# Tuning a minibinder against a Leptospira transaldolase

The target is a probable transaldolase from Leptospira borgpetersenii serovar Hardjo-bovis.

Target sequence: MELYLDTANIDEIKEIASYGLVDGVTTNPSIIAKSGRNFREVIKEICSIVSGPVSAEVLSTKFDGMMKEALELVEIAENVVIKVPLIPEGLKTVVELTKRNIPTNVTLCFSSSQALLAAKAGATYISPFIGRVDDTSWDGMELISEIREIYDNYGYDTRILAASIRGPMHLKESALRGADCATMPHSAFLQLFKHPLTDIGLEKFLEDSKKLKW

Starting binder: DEMAGLSPAARRLIHRIRRMLDTAERLAARGRGRARRIKRRKIERLFAEQVEGHSPRARRVLRELVESR

None of these binders has been made or tested, so every structure and binding effect here is a prediction.

## 1. T23H

At a quick pass, T23H seems to hurt predicted binding badly. In the binder's first helix, T23 rests against the target's G155 and hydrogen-bonds to D157. Histidine trades both for a hydrogen bond to the Y156 backbone, and the whole binder shifts. The ring probably needs more room than this spot offers. The starting design remains the parent, the best design so far.

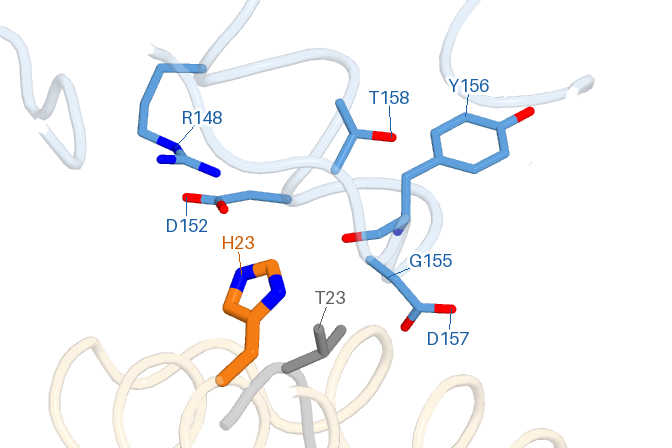
T23H near target residues G155, Y156 and D157, with the old side chain in gray, the new one in orange and the target's residues in blue. Here and below, any dashes link polar atoms that lie close in one sampled model; the discussion ignores those that don't recur across predictions.

## 2. Q50N

As for Q50N, the binder ends up binding worse in the model. From the second helix, Q50 hydrogen-bonds to the target's N101. Asparagine carries the same amide on a chain one carbon shorter and makes no lasting contact, which suggests that reach matters. Q50 stays.

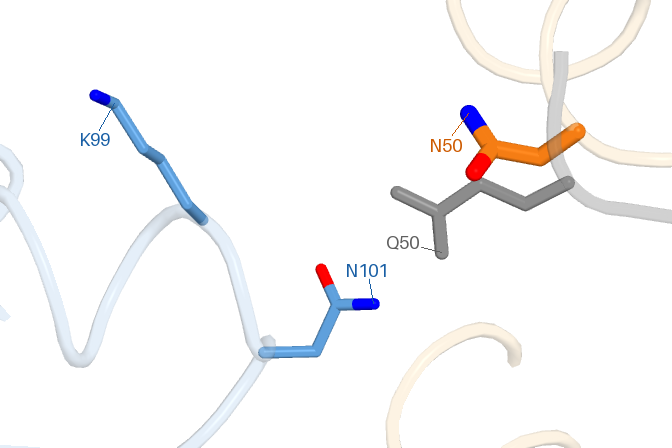
Q50N with target residues K99 and N101.

## 3. R19E

With R19E, the predicted interaction is severely undermined. R19, in the first helix, lies against the target's T124, whereas glutamate only grazes D157 and R159. Binder R26 also loses its salt bridge to target D180. A shorter, acidic side chain probably covers this surface poorly and may be repelled by D157. The parent is unchanged.

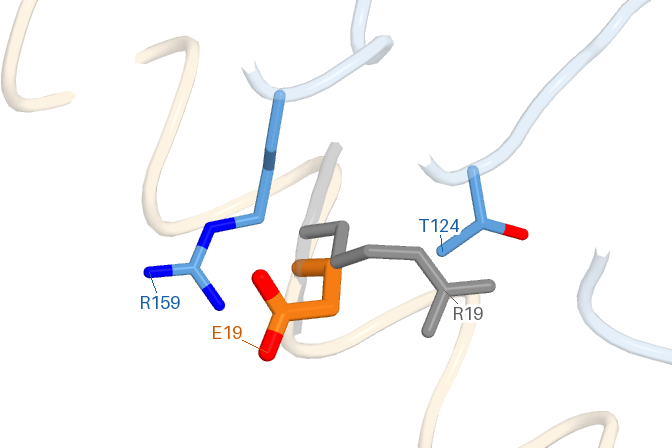
R19E with target residues T124 and R159.

## 4. R12H+M20A

The R12H+M20A mutant shows reduced predicted binding. Both positions are in the first helix. R12 leans on the target's N101 and I102, while histidine touches N101 and P103. Trimming M20 to alanine nearly erases its contact with target D157. Either change could be responsible, and neither is kept.

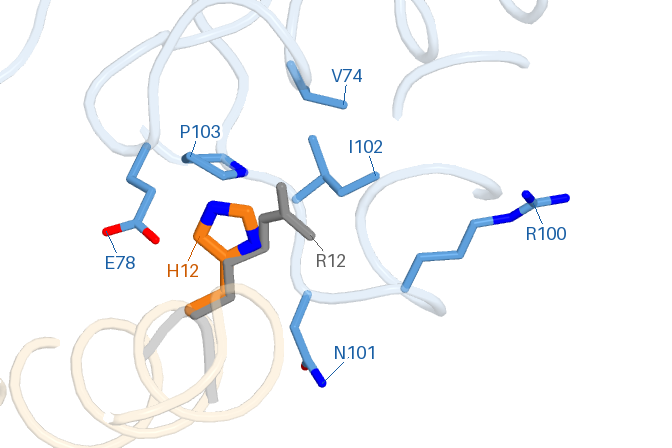
R12H with target residues N101, I102 and P103.

## 5. R19W

The predicted binding verdict for R19W: improved. Where arginine touches the target's T124, tryptophan spreads across T124, Y125 and R159 and hydrogen-bonds to the D157 backbone. Its own backbone bonds to R159, as does the side chain of binder T23.

The broad indole ring, with its NH donor, seems well suited to this patch. Losing a positive charge near R159 may help too, but glutamate also removes that charge and fares badly, so shape is the likelier explanation. This mutant becomes the parent.

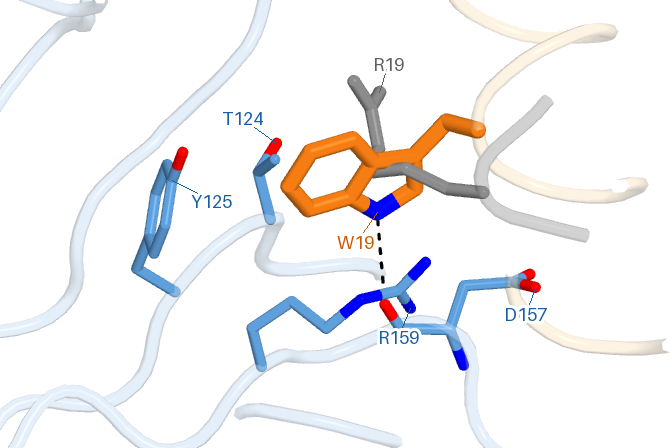
R19W with target residues T124, Y125, D157 and R159.

## 6. R32N

Introduced into the binder, R32N leaves predicted affinity about the same. R32 sits in the loop between the first two helices, touching the target's D152 and hydrogen-bonding to N153. Asparagine bonds to the D152 backbone instead. One polar contact apparently substitutes for another, and the parent keeps R32.

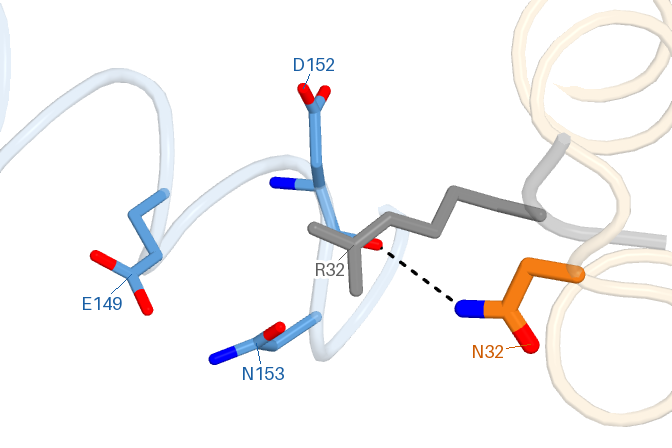
R32N with target residues D152 and N153.

## 7. L13T+R16Y

On a first look, L13T+R16Y seems to hurt predicted binding a great deal. Both first-helix positions face the target's N101. Threonine turns leucine's nonpolar contact into a hydrogen bond. Tyrosine still touches N101 but loses the hydrogen bonds R16 makes to it and to the T98 backbone. That loss is a plausible cause, though the pairing leaves it unproven. The parent stands.

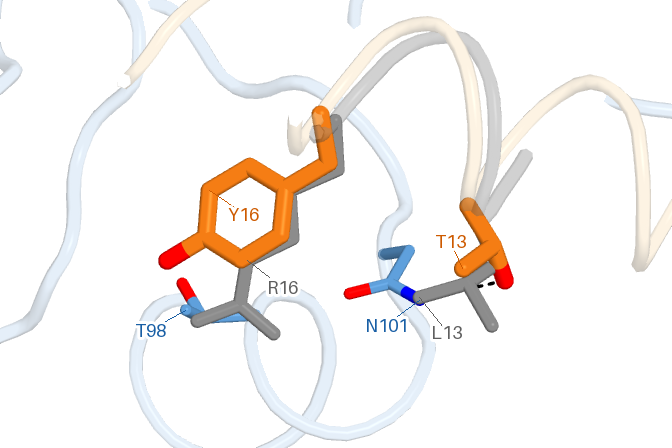
L13T+R16Y with target residues T98 and N101.

## 8. L13F+K39A

As for L13F+K39A, the binder is predicted to bind better. Phenylalanine lies against the target's N101 much as leucine does. In the second helix, K39 gives up a salt bridge to target D157 and a hydrogen bond to the G155 backbone, leaving an alanine that just brushes G155. Binder T23 now rests against D157 without hydrogen-bonding to it.

The contacts don't explain the gain, and neither replacement can claim it alone. Evidently the K39 salt bridge is dispensable in this setting. Both replacements enter the new parent.

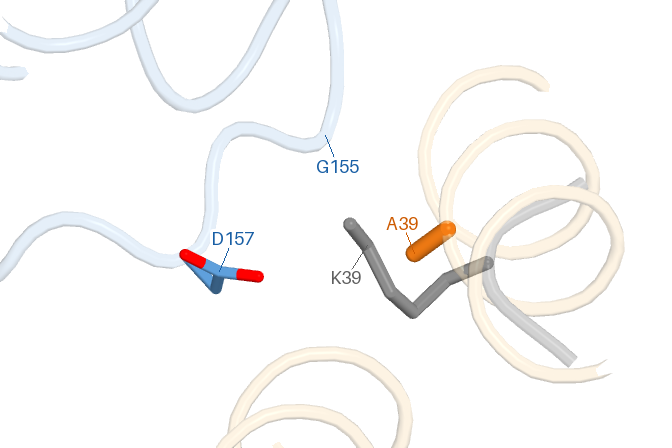
K39A with target residues G155 and D157.

## 9. R34Y+K42R

Because of R34Y+K42R, the modelled interaction is greatly weakened. In the second helix, R34 hardly reaches the target's N153, while tyrosine hydrogen-bonds to the backbone of D152 and N153. At position 42, arginine moves the hydrogen bond from the target's Y154 backbone to that of G155.

Elsewhere, binder W19 loses its backbone bond to R159 and M20 loses contact with D157. The new bonds may come at the expense of the first helix's fit. The mutant is dropped.

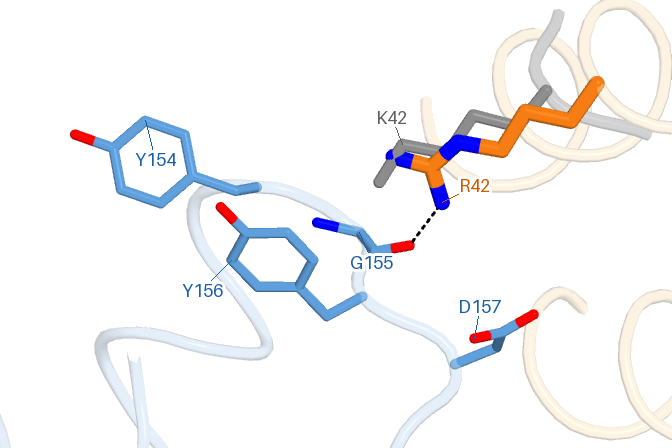
K42R with target residues Y154, G155, Y156 and D157.

## 10. D22G+R32I

The D22G+R32I mutant shows sharply reduced predicted binding. D22 only skims the target's R159, and glycine makes no lasting contact. In the loop, R32 forms a salt bridge with target E149 in this parent, whereas isoleucine merely leans on D152. Glycine may loosen the first helix, and isoleucine is a poor chemical match for an acidic patch, but the two effects can't be separated. The parent carries on.

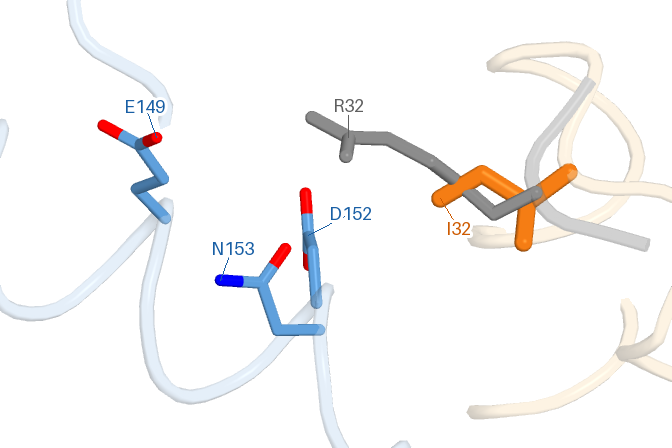
R32I with target residues E149, D152 and N153.

## 11. R12Y+F13H

The computed binding verdict for R12Y+F13H: much worse. In the parent, both residues lie against the target's N101, and R12 also reaches I102. The mutant has no reliable predicted placement on the target, so there are no new contacts to interpret. Neither replacement is kept.

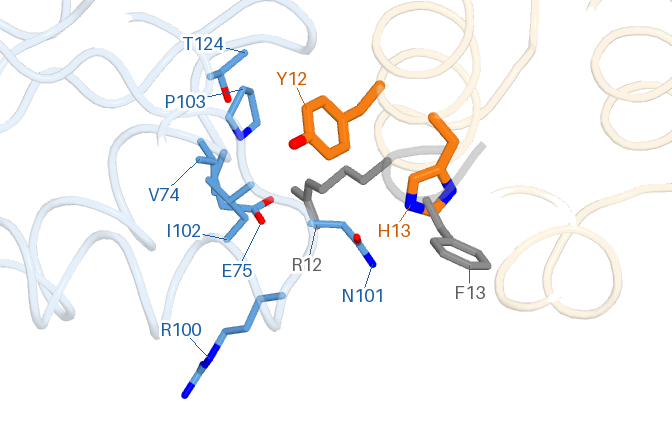
R12Y+F13H with target residues N101, I102 and P103.

## 12. F13E+R16K+L27F

Introduced together, F13E+R16K+L27F severely compromise predicted affinity. Glutamate all but lets go of the target's N101. Lysine gains a salt bridge to D157 but lacks R16's hydrogen bonds to T98 and N101. Further along the first helix, phenylalanine extends L27's contact with D152 to G155 and Y156.

As in mutant 7, new contacts may be failing to make up for a weaker hold around N101. The parent is retained.

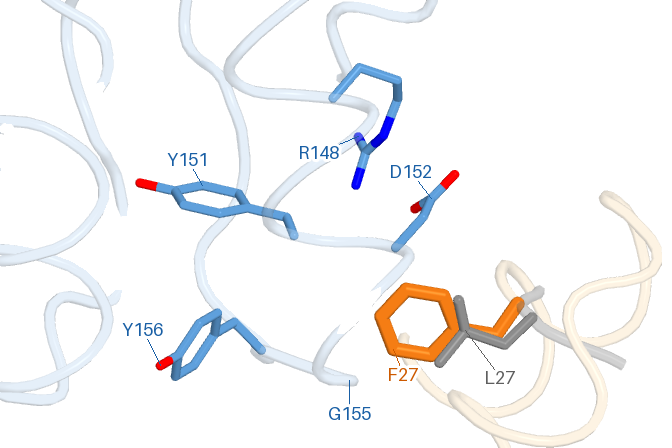
L27F with target residues D152, G155 and Y156.

## 13. R16Q+I38V

At a glance, R16Q+I38V seems very damaging to predicted binding. Glutamine is shorter than R16 and has fewer donors to offer the target's T98 and N101. Valine trims the second helix's I38, which rests against target Y154. The model can't place this mutant with confidence, so the cause stays open and the parent stays put.

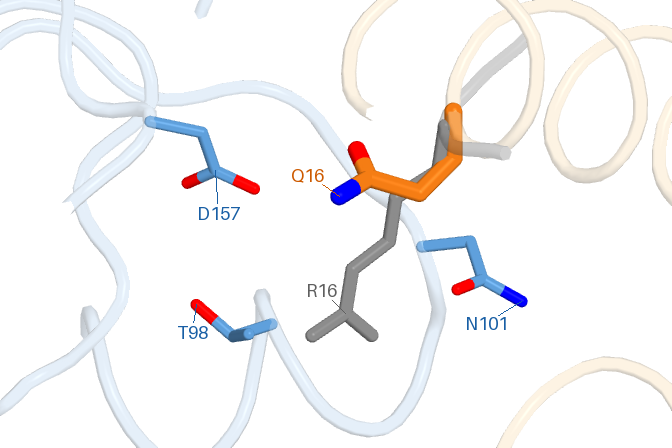
R16Q with target residues T98, N101 and D157.

## 14. W19Y+I38V+K42F

As for W19Y+I38V+K42F, the binder is expected to bind far worse. Tyrosine replaces the larger ring covering the target's T124, Y125, D157 and R159. Valine again shortens the residue against Y154, and phenylalanine's side chain can't make K42's hydrogen bond to the Y154 backbone. No dependable binding pose emerges, and with three replacements this says little about tyrosine alone. All are discarded.

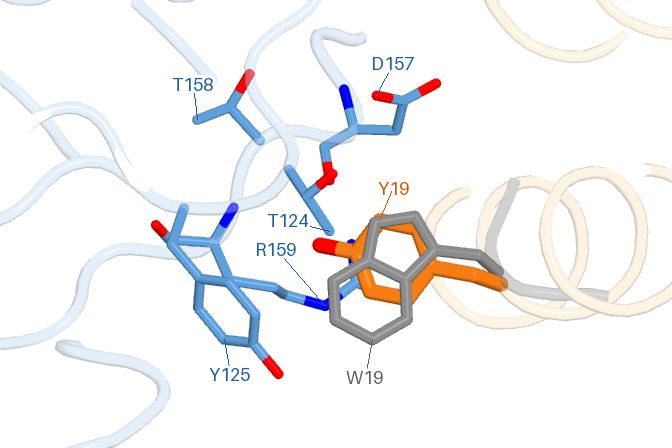
W19Y laid onto the parent's pose, with target residues T124, Y125, D157 and R159.

## 15. R12Y+R16Q+R32P

With R12Y+R16Q+R32P, the predicted interaction is heavily undermined. Three arginines go at once: R12 beside the target's N101 and I102, R16 bonded to T98 and N101, and R32 paired with E149. Again the model finds no convincing pose. Every mutant that replaces R16 fares much worse, although each carries other changes as well. The parent is unchanged.

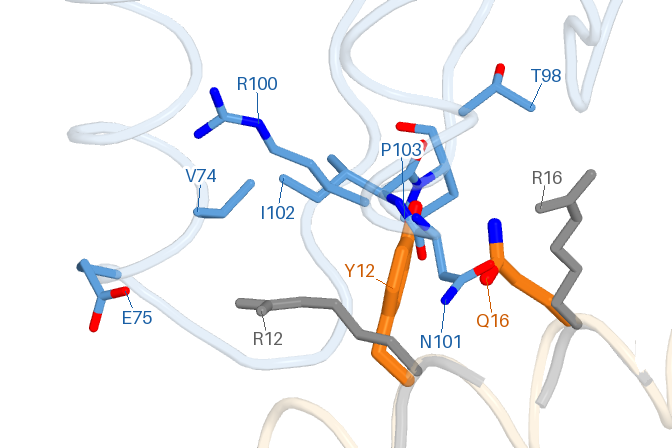
R12Y+R16Q laid onto the parent's pose, with target residues T98, N101 and I102.

## 16. F13L+R26Y+A35N

The F13L+R26Y+A35N mutant shows weaker computed binding. Leucine preserves the contact with the target's N101. R26, in the first helix, forms salt bridges with target D152 and D180 but sits near the like-charged R148. Tyrosine gives up those charge interactions to lie against D152 and hydrogen-bond to it.

In the second helix, A35 lightly touches the target's 152–155 stretch, while asparagine presses against N153 and bonds to the D152 and N153 backbone. These contacts look reasonable and don't account for the decline. The mutant is set aside.

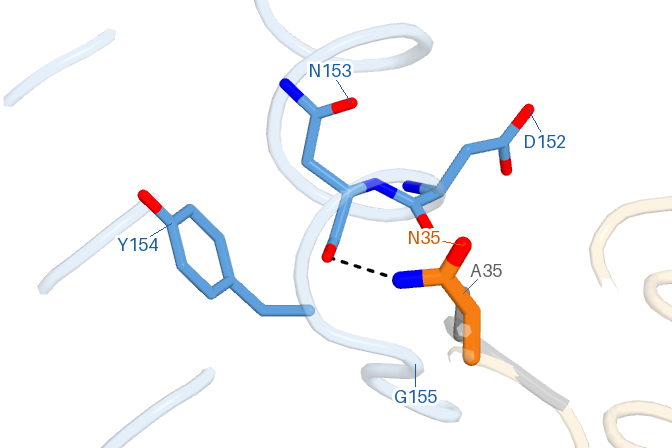
A35N with target residues D152, N153, Y154 and G155.

## 17. R12K+T23I

The predicted binding verdict for R12K+T23I: greatly worsened. Lysine keeps R12's charge but loses its snug contact with the target's N101 and I102, only grazing E78 and N101. Isoleucine still touches D157 but has no hydroxyl for T23's bond to R159. Binder W19 also loses its backbone bond to R159. Similar charge or shape seems not to be enough for at least one of these positions. The parent holds.

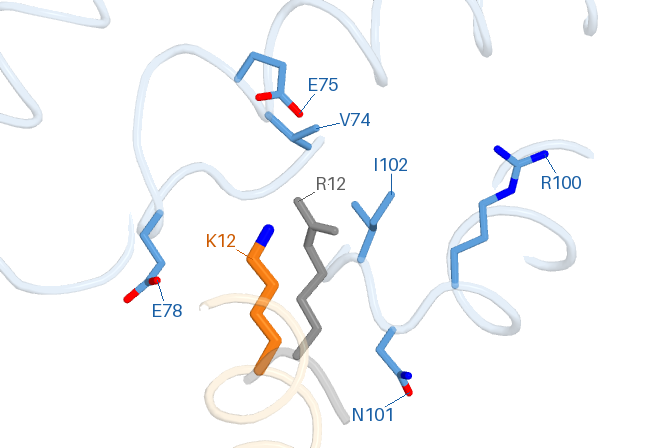
R12K with target residues E78, N101 and I102.

## 18. F13L+R26Y+K42R

Introduced into the binder, F13L+R26Y+K42R improves predicted affinity. As in mutant 16, L13 touches the target's N101, and Y26 bonds to D152 without placing a positive charge near R148. R42 keeps lysine's hydrogen bond to the Y154 backbone, adds one to the G155 backbone and lies against Y156. Binder Q50 also gains a bond to the target's K99 backbone.

This mutant differs from mutant 16 only in having A35 and R42, so one or both account for the gap between them. Arginine's several donors plausibly suit a run of backbone carbonyls, yet K42R also appears in the much weaker mutant 9, so any benefit seems to depend on its neighbors. All three replacements are kept.

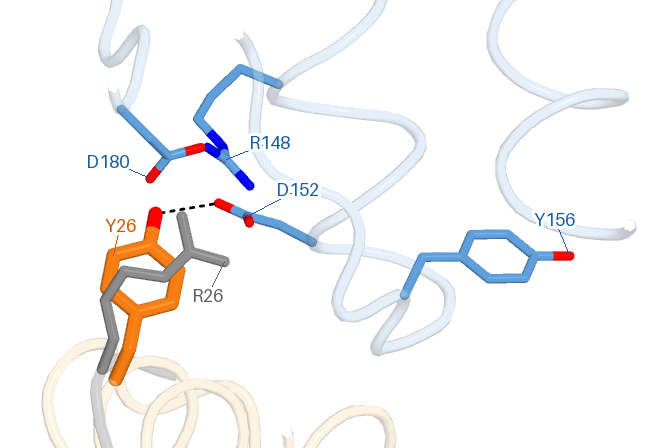
R26Y with target residues R148, D152 and D180.

## What this target wants from a binder

Mutant 18 is the best design, with a confidently modelled interface and far better predicted binding than the start. Its net changes are R19W+R26Y+K39A+K42R, since position 13 is back to leucine.

Final binder: DEMAGLSPAARRLIHRIRWMLDTAEYLAARGRGRARRIARRRIERLFAEQVEGHSPRARRVLRELVESR

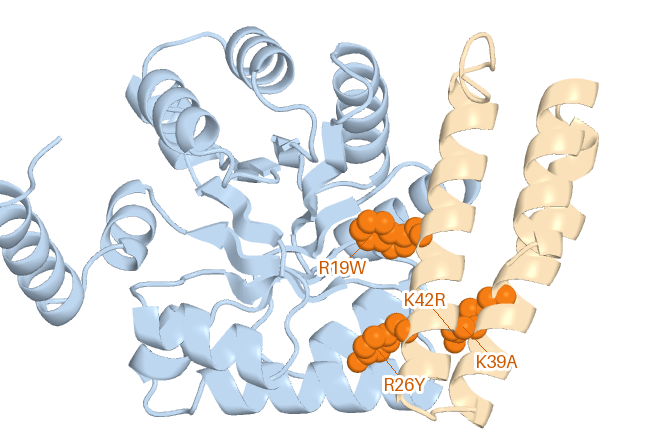
The final complex, with the target in pale blue, the binder in pale orange and side chains that differ from the start as orange spheres.

The predictions favor a large aromatic ring over the target's T124, Y125, D157 and R159. Tryptophan at binder position 19 is the only replacement that improves the design on its own. Beside it, they favor small, hydroxyl-bearing T23, with M20 resting against D157.

Around the target's N101, they favor long polar side chains: R12 for surface contact, and R16 and Q50 for hydrogen bonds. Leucine or phenylalanine serves at position 13, while R11 pairs with the target's E78.

Along the target's 152–156 stretch, the favored combination is Y26 and L27 against D152, small residues at 35 and 39, I38 left in place, and R42 donating hydrogen bonds to the backbone. Arginine or asparagine works at loop position 32. Much of this evidence comes from grouped replacements, so it supports the combination more firmly than any one member.

The predictions argue against an acid at 19, a ring at 23 and a shorter amide at 50, and more tentatively against replacing R12 or R16. They also warn against chasing extra hydrogen bonds or salt bridges when these come with a looser fit along the first helix.